The cytochrome c domain-containing protein from Bdellovibrio offers a binder an awkward mixture of chemistries. The site includes a short helical stretch from Gln42 to Cys48, a segment from Pro58 to Lys64 where methionines sit between lysines, and a loop from Gly94 to Thr102 that carries small residues, a proline and a phenylalanine. A partner has to cover nonpolar surface while accommodating positive charges and exposed backbone groups close by.

The target sequence is: MKQHRAILSTLGLLLILCAPTTHAEMPPSTPARIEAGKALYQKNCLACHGEKGDGAGPAGKMMKPKPRDFKHATFVNGDKPENVLKTIGDGIPGTAMAPFKTLSEDERASLAYYVLFLKNGK

The starting design, an 87-residue minibinder, is: SLFPSEEGLSPEERELYRRNIEIAREEVRKMEEEMRGLPLSPELREQIYLQLRLFFRGPLLEDPEDFREAMEAIYQQFLRQIEAENQ

A model of the two together, with the target as the first chain:
């Protein structure tokens, strides 16, 4: 006797629209997006990465390994906007850089542009 | 577990570890008490505990005064995340 719970057959298998590929097509960099990235950075990144992105935030200077200094370090996963977006989402294994599961891809894109703003001075 | 194992530490390192763990337990208790009184999504709660767990893998052998300052800074960042979620 095989009894499968046929619960919610009426739901059907809703084919959820295929999520877009996880490789970001980056939205354009705009002043509004950089401002949104700054706000997100202050809430999520500042204690470790510091206001200037130098890795000398009050928590960051205690970490091993220390957070990268955006202006002087080579970005392990690359320094294009899409690389930074992916790093924020995935984290960096073996470090205290957590995956940021609560941030949407759009939010991570805004952060990526702000990180690059800190790196490049503009 | 929130804290890494103390196995393999010298006696001096173990003393420092235990001092910093005492600081960390006190600060986490205060944070948990305040968070209990706030509207806080399960998703943000899980993110906060992940960040804490990863943070504790680094500084538990550092100077206790410096460690306490780092804990306070991380707590203030979590309060900002919680405040933003409720706006």
């Amino acid at each position: 006797m095989k009894q499968h719970r046929a619960i919610l057959s009426t739901l059907g298998l809703l084919l959820i629209l295929c999520a877009p590929t996880t490789h970001a097509e980056m939205p354009p960099s705009t002043p509004a997006r950089i401002e949104a990235g700054k706000a997100l950075y202050q809430k999520n990144c500042l204690a470790c990465h510091g206001e200037k992105g130098d890795g000398a935030g009050p928590a960051g200077k205690m970490m091993k390994p220390k957070p990268r200094d955006f202006k002087h370090a080579t970005f392990v996963n690359g320094d294009k906007p899409e690389n930074v977006l992916k790093t924020i989402g995935d984290g960096i294994p073996g470090t205290a850089m957590a995956p940021f599961k609560t941030l949407s891809e759009d939010e991570r894109a805004s952060l990526a542009y702000y990180v690059l703003f800190l790196k490049n001075g503009k | 577990s929130l804290f890494p194992s103390e196995e393999g530490l010298s006696p001096e390192e173990r003393e420092l570890y235990r001092r910093n763990i005492e600081i960390a337990r006190e600060e986490v208790r205060k944070m948990e008490e305040e968070m209990r009184g706030l509207p806080l999504s399960p998703e943000l709660r899980e993110q906060i505990y992940l960040q804490l767990r990863l943070f504790f893998r680094g500084p538990l052998l550092e100077d206790p005064e410096d460690f306490r300052e780092a804990m306070e800074a991380i707590y203030q960042q979590f309060l900002r995340q919680i405040e933003a979620e409720n706006q």

The structures and binding effects described here all come from computation, so they are plausible estimates and have not been measured.

At the start, the binder's second helix lies along the target's Ala96 to Thr102 and reaches Met63. A binder loop follows, beside the target's Met62 and Lys64, and the third helix runs from the target's Met62 and Ala59 across to Lys43. Each step mutates the baseline, meaning the best design so far, and is judged against it.

The first step combines Asp66Glu and Ala70Asp, and the variant is predicted to bind far worse. Both positions lie in the binder's third helix, where Asp66 rests against the target's Met62 and Ala70 against its Ala59 and Met62. The variant has no reliable bound structure. Putting a carboxylate against nonpolar side chains probably costs hydration with little in return, although the longer glutamate at 66 could also contribute. Neither mutation is kept.

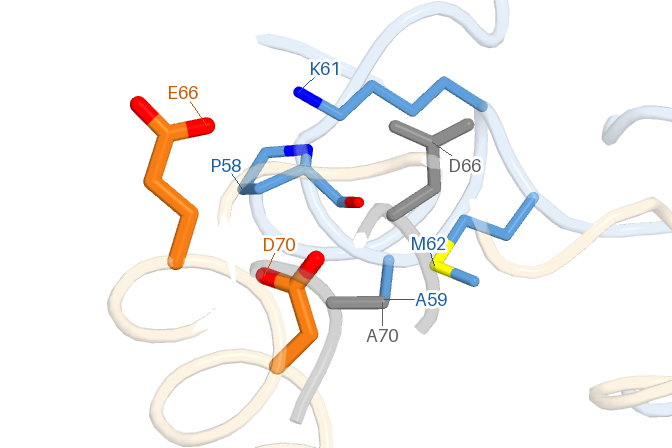
Ala70Asp and Asp66Glu near the target's Pro58, Ala59, Lys61 and Met62, with old side chains in gray, new ones in orange and target residues in blue. Throughout, dashed lines are the polar contacts of just the one model drawn; the description keeps to bonds found in a majority of the models.

Asp66Phe, on its own, scores below the baseline. The phenylalanine touches the target's Met62 just as the aspartate does, and elsewhere the binder's Gln47 loses its hydrogen bond to the backbone of the target's Lys101. An aromatic ring is often a good neighbor for methionine, but here it finds no additional partner. The distant loss may reflect a small shift of the whole binder. Asp66 stays.

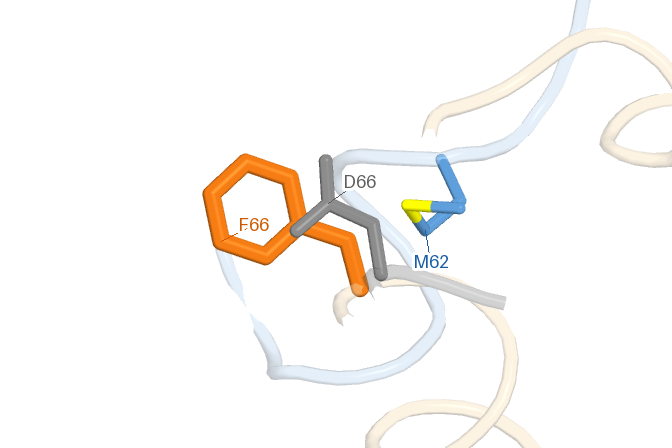
Asp66Phe beside the target's Met62.

Next come Gln51Glu and Gln81Asn, a pair predicted to be severely damaging. In the baseline, Gln51 of the second helix lies against the target's Phe100, while Gln81 of the third helix touches the target's Lys43 and hydrogen bonds to its backbone. The variant cannot be placed with confidence. Glutamate brings a charge next to an aromatic ring, and the shorter asparagine may fail to reach the backbone. Either could be responsible, and both glutamines remain.

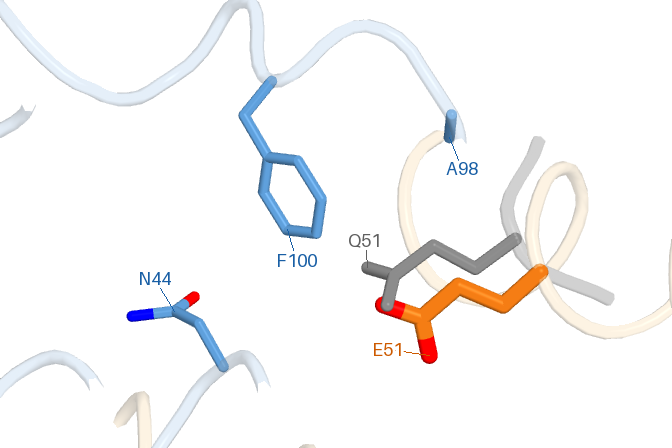
Gln51Glu, overlaid on the baseline's pose, with the target's Asn44, Ala98 and Phe100.

With Ala70Leu, the design is predicted to bind much more weakly. The binder's alanine fits against the target's Ala59 and Met62, whereas the leucine variant yields no dependable complex. Leucine preserves the nonpolar character, so size is the likely difficulty: the helix seems to pass too close to the target for more than a methyl group. Crowding would also fit the earlier result with aspartate here. The alanine is retained.

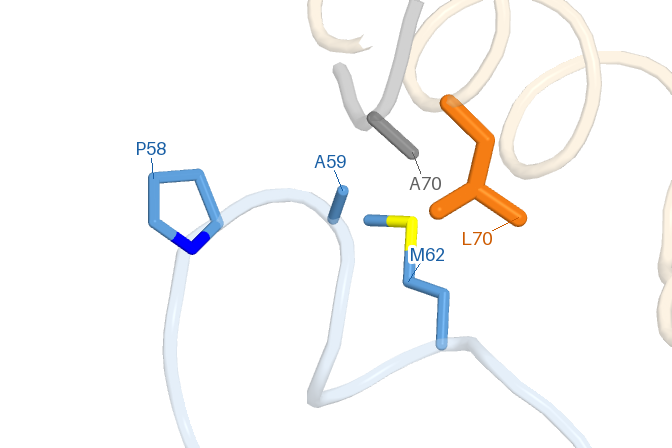
Ala70Leu with the target's Pro58, Ala59 and Met62.

Ile74Tyr scores far below the baseline. One turn further along the third helix, Ile74 makes a nonpolar contact with the target's Ala59, and with tyrosine the binding arrangement becomes uncertain. A long, rigid ring tipped with a hydroxyl probably cannot use the space that suits a compact branched side chain. The mutation is dropped.

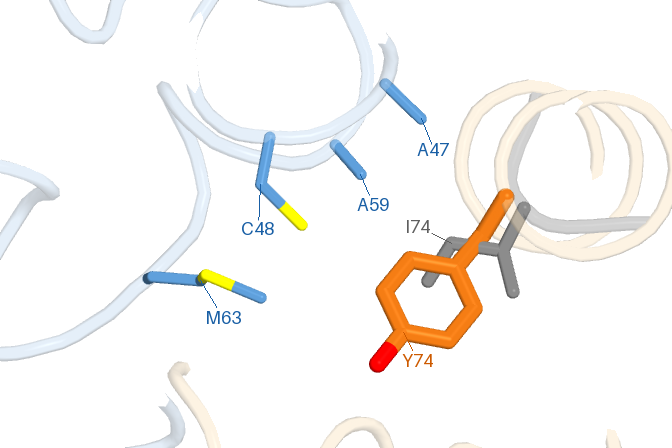
Ile74Tyr, overlaid on the baseline's pose, among the target's Ala47, Cys48, Ala59 and Met63.

The following step, Gln77Trp, is predicted to be very damaging. The binder's Gln77 nestles against the target's Lys43, Asn44 and Ala47 and hydrogen bonds to the backbone of Asn44, Leu46 and Ala47. No credible complex emerges with tryptophan. A glutamine amide can both donate and accept hydrogen bonds, which suits a cluster of exposed backbone groups. The bulky indole offers only a donor and is unlikely to reproduce that fit, so Gln77 stays.

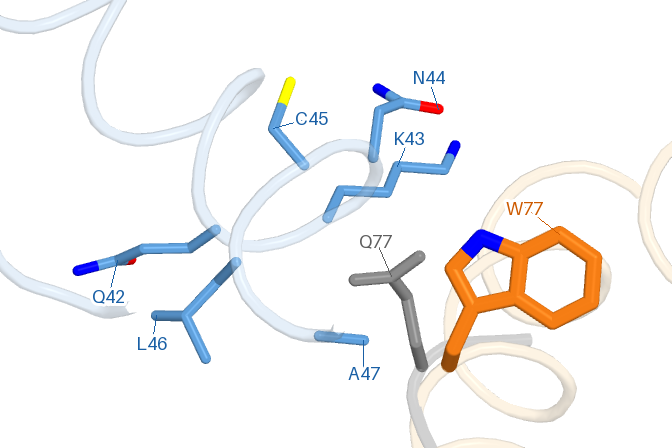
Gln77Trp against the target's stretch from Gln42 to Ala47.

For Phe55Leu, the prediction is much worse binding. This second-helix position touches the target's Met63 with either side chain, but its neighbors rearrange. The binder's Leu50 gains contact with the target's Pro99, while the binder's Gln47 and Gln51 both lose the target's Phe100, and Gln47 also loses its hydrogen bond to the Lys101 backbone. The larger, flat ring may hold the helix at the angle these contacts need, so that its value extends beyond the methionine it touches. Phe55 is kept.

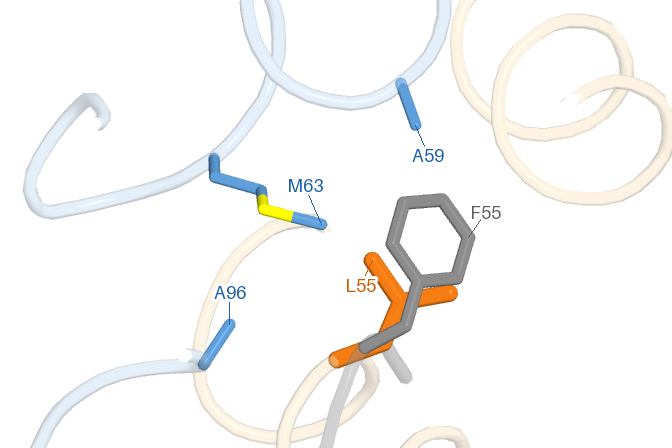
Phe55Leu with the target's Ala59, Met63 and Ala96.

Gln47Met is predicted to bind far more weakly than the baseline. From the second helix, Gln47 hydrogen bonds to the backbone of the target's Pro99 and Lys101 and lies against its Phe100 and Thr102. The methionine variant has no trustworthy bound arrangement. Methionine has similar reach but no hydrogen bond donor, which suggests that nonpolar contact alone is not enough at this part of the target loop. It is not carried forward.

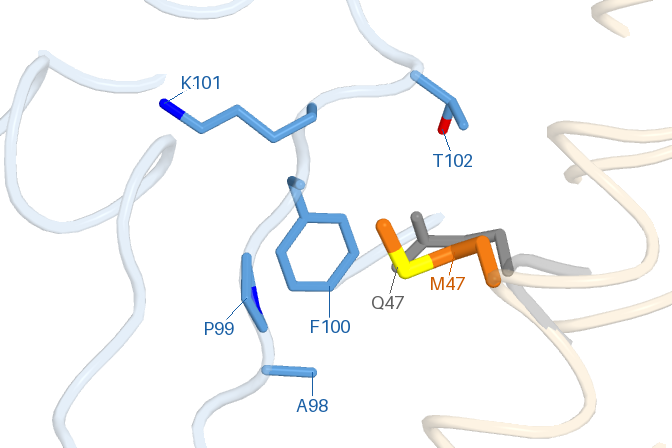
Gln47Met along the target's loop from Ala98 to Thr102.

Leu50His and Arg80Lys are made together and score far below the baseline. The binder's Leu50 covers the target's Ala98, while its Arg80, in the third helix, only grazes the target's Gln42, Lys43 and Leu46. The resulting complex is too uncertain to read. A polar imidazole is a less natural partner for an alanine methyl than leucine is, but lysine also gives up arginine's broad hydrogen bonding group, and the effects cannot be separated. The baseline is unchanged.

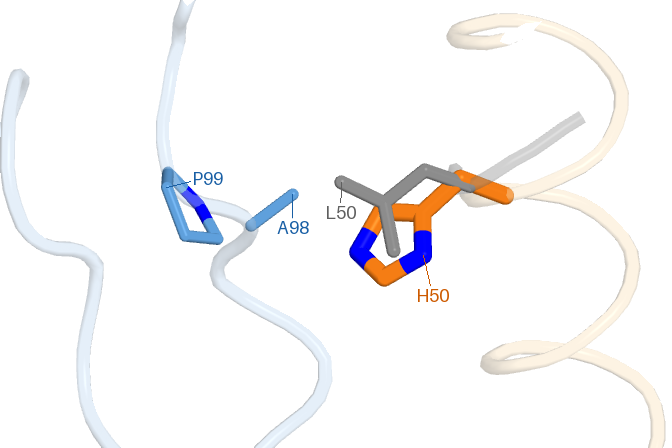
Leu50His, overlaid on the baseline's pose, near the target's Ala98 and Pro99.

Pairing Leu44Met with Leu50Trp is predicted to do heavy damage. Leu44, in the binder's second helix, has only marginal contact with the target's Thr102, and Leu50 again starts against the target's Ala98. The variant finds no convincing placement. Tryptophan is largely nonpolar but may be too big to lie on this loop without pushing the helix away. That is the more obvious suspect, though Leu44Met is not tested alone. Both leucines stay.

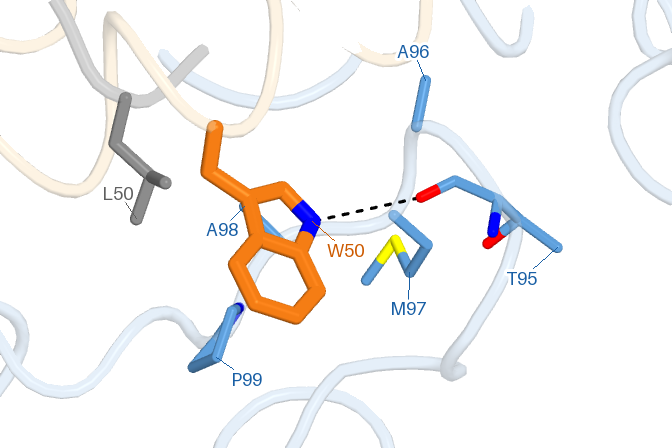
Leu50Trp beside the target's loop from Thr95 to Pro99.

Ala84Val is predicted to bind worse. Near the end of the binder's third helix, both alanine and valine touch the target's Lys43, so the contacts do not explain the decline. Valine's branching near the backbone is generally less comfortable in a helix, which is one possible cause. The mutation is set aside.

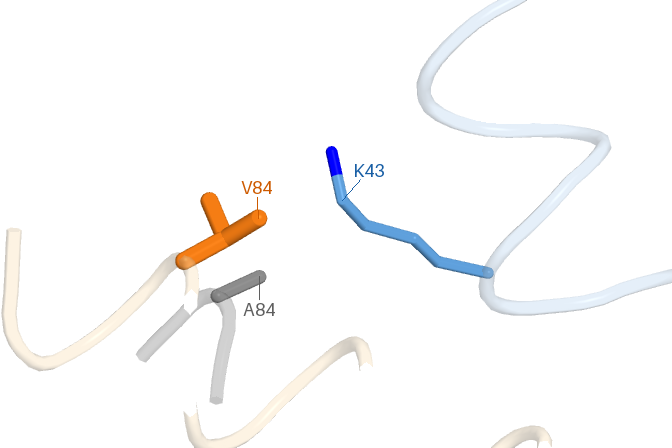
Ala84Val next to the target's Lys43.

The step that joins Gly58Phe with Ala84Ser is predicted to bind better. Gly58, in the binder's loop, has no consistent contact with the target, whereas Phe58 lies against the target's Lys64. Ser84 keeps the alanine's contact with the target's Lys43. Around the loop, the binder's Arg57 gains a hydrogen bond to the backbone of the target's Gly94, and its Leu61 and Asp66 now touch the target's Lys61. In exchange, the binder's Glu62 and Asp66 leave the target's Met62, and its Gln47 leaves Phe100.

An aromatic ring can rest on the hydrocarbon stem of a lysine, and replacing glycine may restrict the loop's motion. Serine, meanwhile, is a small polar residue at a site beside a charge. Any of these might help, and the step does not show which. Both mutations enter the new baseline.

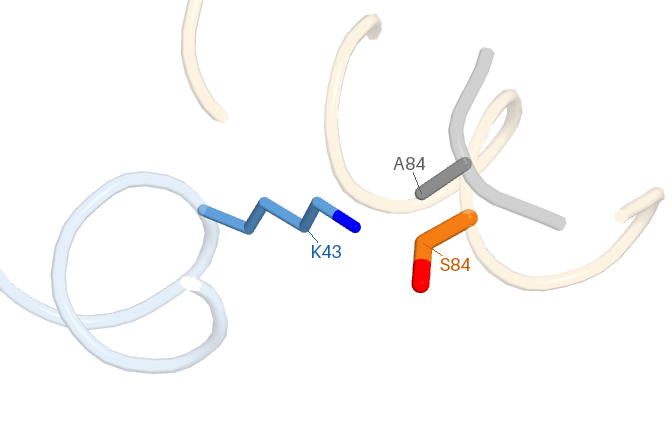
Ala84Ser next to the target's Lys43.

On this baseline, Leu50Gln with Phe58Tyr is predicted to bind much worse. The binder's Leu50 now touches both Ala98 and Pro99 of the target, and its Phe58 touches Lys64. The variant has no well-supported complex. Both mutations add polarity, and an amide against alanine and proline seems the greater mismatch. Every replacement of Leu50 so far accompanies a large decline, consistent with a need for a medium-sized nonpolar residue, but each comes with a second mutation. Neither change is adopted.

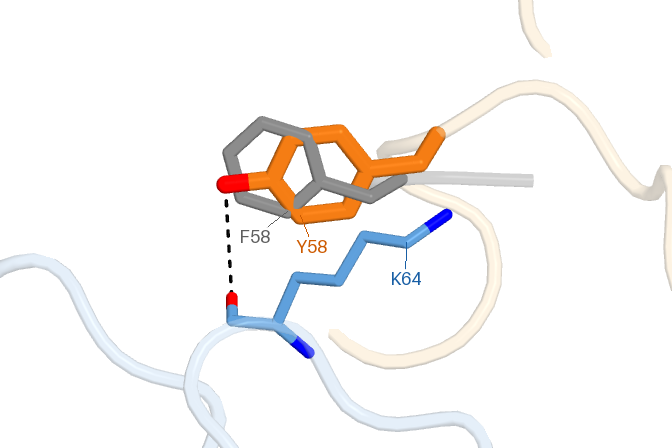
Phe58Tyr beside the target's Lys64.

Leu44Ala and Arg80His together score far below the baseline. The binder's Leu44 still only brushes the target's Thr102, but its Arg80 now hydrogen bonds to the backbone of the target's Gln42 and rests on Lys43. The variant cannot be docked reliably. Histidine probably lacks the reach for arginine's hydrogen bond, while trimming Leu44 could disturb the binder's own packing. With the cause unresolved, both original residues remain.

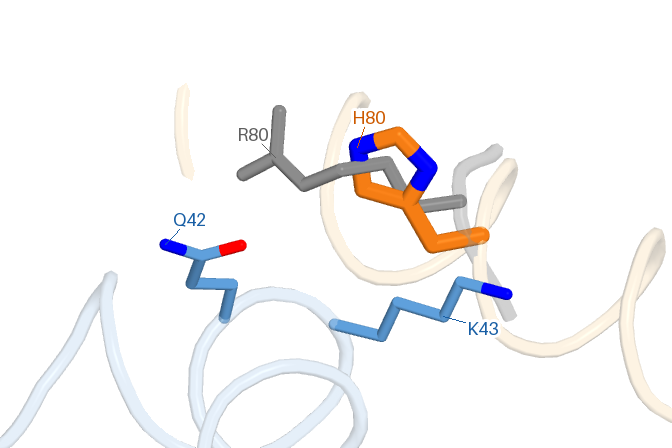
Arg80His with the target's Gln42 and Lys43.

Gln47Lys is predicted to be highly damaging. In this baseline, the binder's Gln47 hydrogen bonds to the backbone of the target's Pro99 and Lys101 and touches Thr102. With lysine, the complex is poorly defined. Lysine can donate hydrogen bonds, so a donor alone is evidently insufficient. Its flexibility and its positive charge, costly to bury and close to the target's Lys101, may count against it. The mutation is discarded.

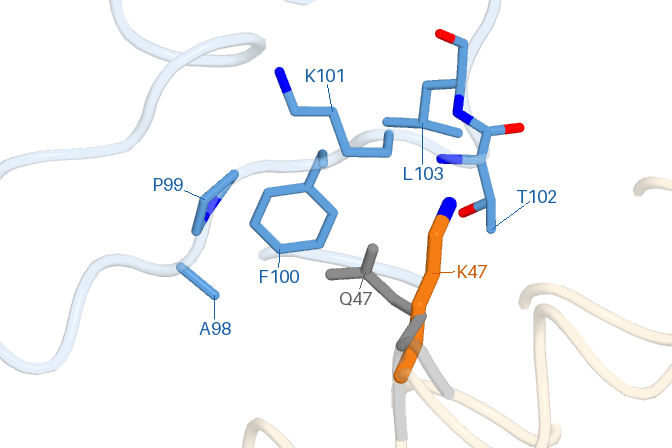
Gln47Lys, overlaid on the baseline's pose, with the target's Ala98 to Leu103.

Phe58Ser is predicted to be tolerated, scoring about level with the baseline. The ring's contact with the target's Lys64 gives way to a hydrogen bond from serine to that residue's backbone and a contact with the target's Met63. The binder's Glu62 regains the target's Met62, but its Arg57 loses the bond to Gly94, and its Leu61 and Asp66 lose the target's Lys61. The loop appears to have alternative, comparable ways of engaging, so an aromatic ring at 58 is not essential. With no clear gain, Phe58 stays.

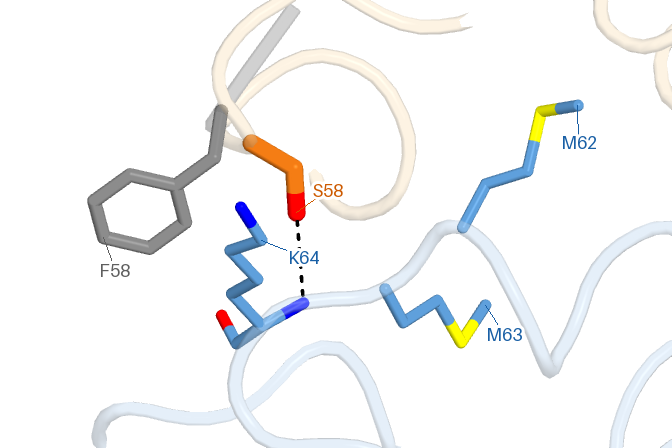
Phe58Ser with the target's Met62, Met63 and Lys64.

Gln47His is predicted to bind more tightly. Histidine keeps the hydrogen bond to the backbone of the target's Pro99 and the contact with Thr102, gives up the bond to Lys101, and adds contact with Phe100. Nearby, the binder's Leu50 loses the target's Ala98 and its Gln51 loses Phe100. Imidazole offers a donor on a flat, usually uncharged ring that can lie against an aromatic neighbor. This would explain why it does well where methionine, with no donor, and lysine, with a full charge, do poorly. The mutation joins the baseline.

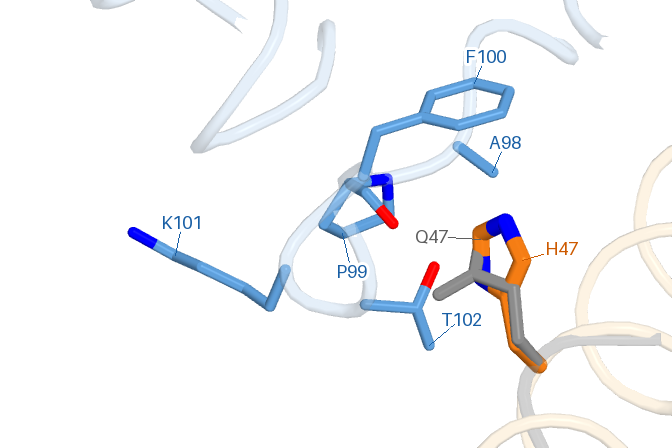
Gln47His along the target's loop from Ala98 to Thr102.

The best design overall carries Gln47His, Gly58Phe and Ala84Ser. It is predicted to bind far better than the starting design, and its interface is modelled with confidence.

Its sequence is: SLFPSEEGLSPEERELYRRNIEIAREEVRKMEEEMRGLPLSPELREHIYLQLRLFFRFPLLEDPEDFREAMEAIYQQFLRQIESENQ

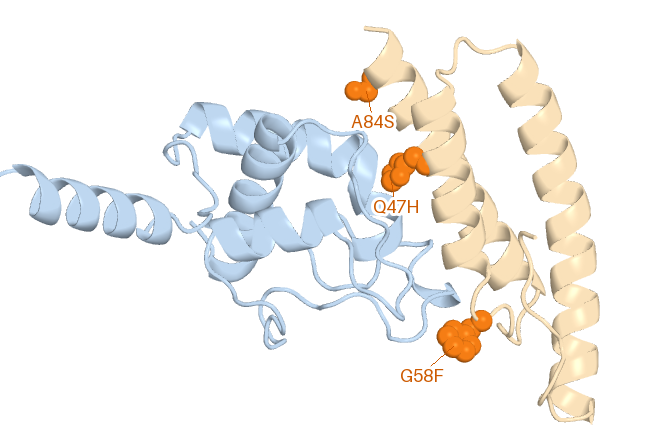
The final complex, with the target in pale blue, the binder in pale orange and the side chains that differ from the start as orange spheres.

For this target, the predictions favor neutral hydrogen bonding groups aimed at exposed backbone on either side of a closely fitted nonpolar center. On one side, binder position 47 does best with histidine, bonding to the target's Pro99 and lying against Phe100 and Thr102. On the other, the binder's Gln77 engages the target's backbone from Asn44 to Ala47, supported by Arg80 at the target's Gln42 and a small residue at 84 beside Lys43.

In the center, the predictions favor keeping the binder's Phe55 against the target's methionines, Ala70 small and Ile74 compact against the target's Ala59. The binder's Leu50 and Leu54 cover the target's Ala96 to Pro99, though the evidence for Leu50 comes from paired mutations and Leu54 is untested. Position 58 accepts phenylalanine or serine beside the target's Lys64. In the final model, the binder's Arg57 bonds to the backbone of the target's Lys64 and Gly94, and its Asp66 and Glu69 form salt bridges with the target's Lys61. The changes the predictions most clearly disfavor are added bulk at 70, 74 or 77, leucine at 55, and methionine or lysine at 47, with smaller penalties for phenylalanine at 66 and valine at 84.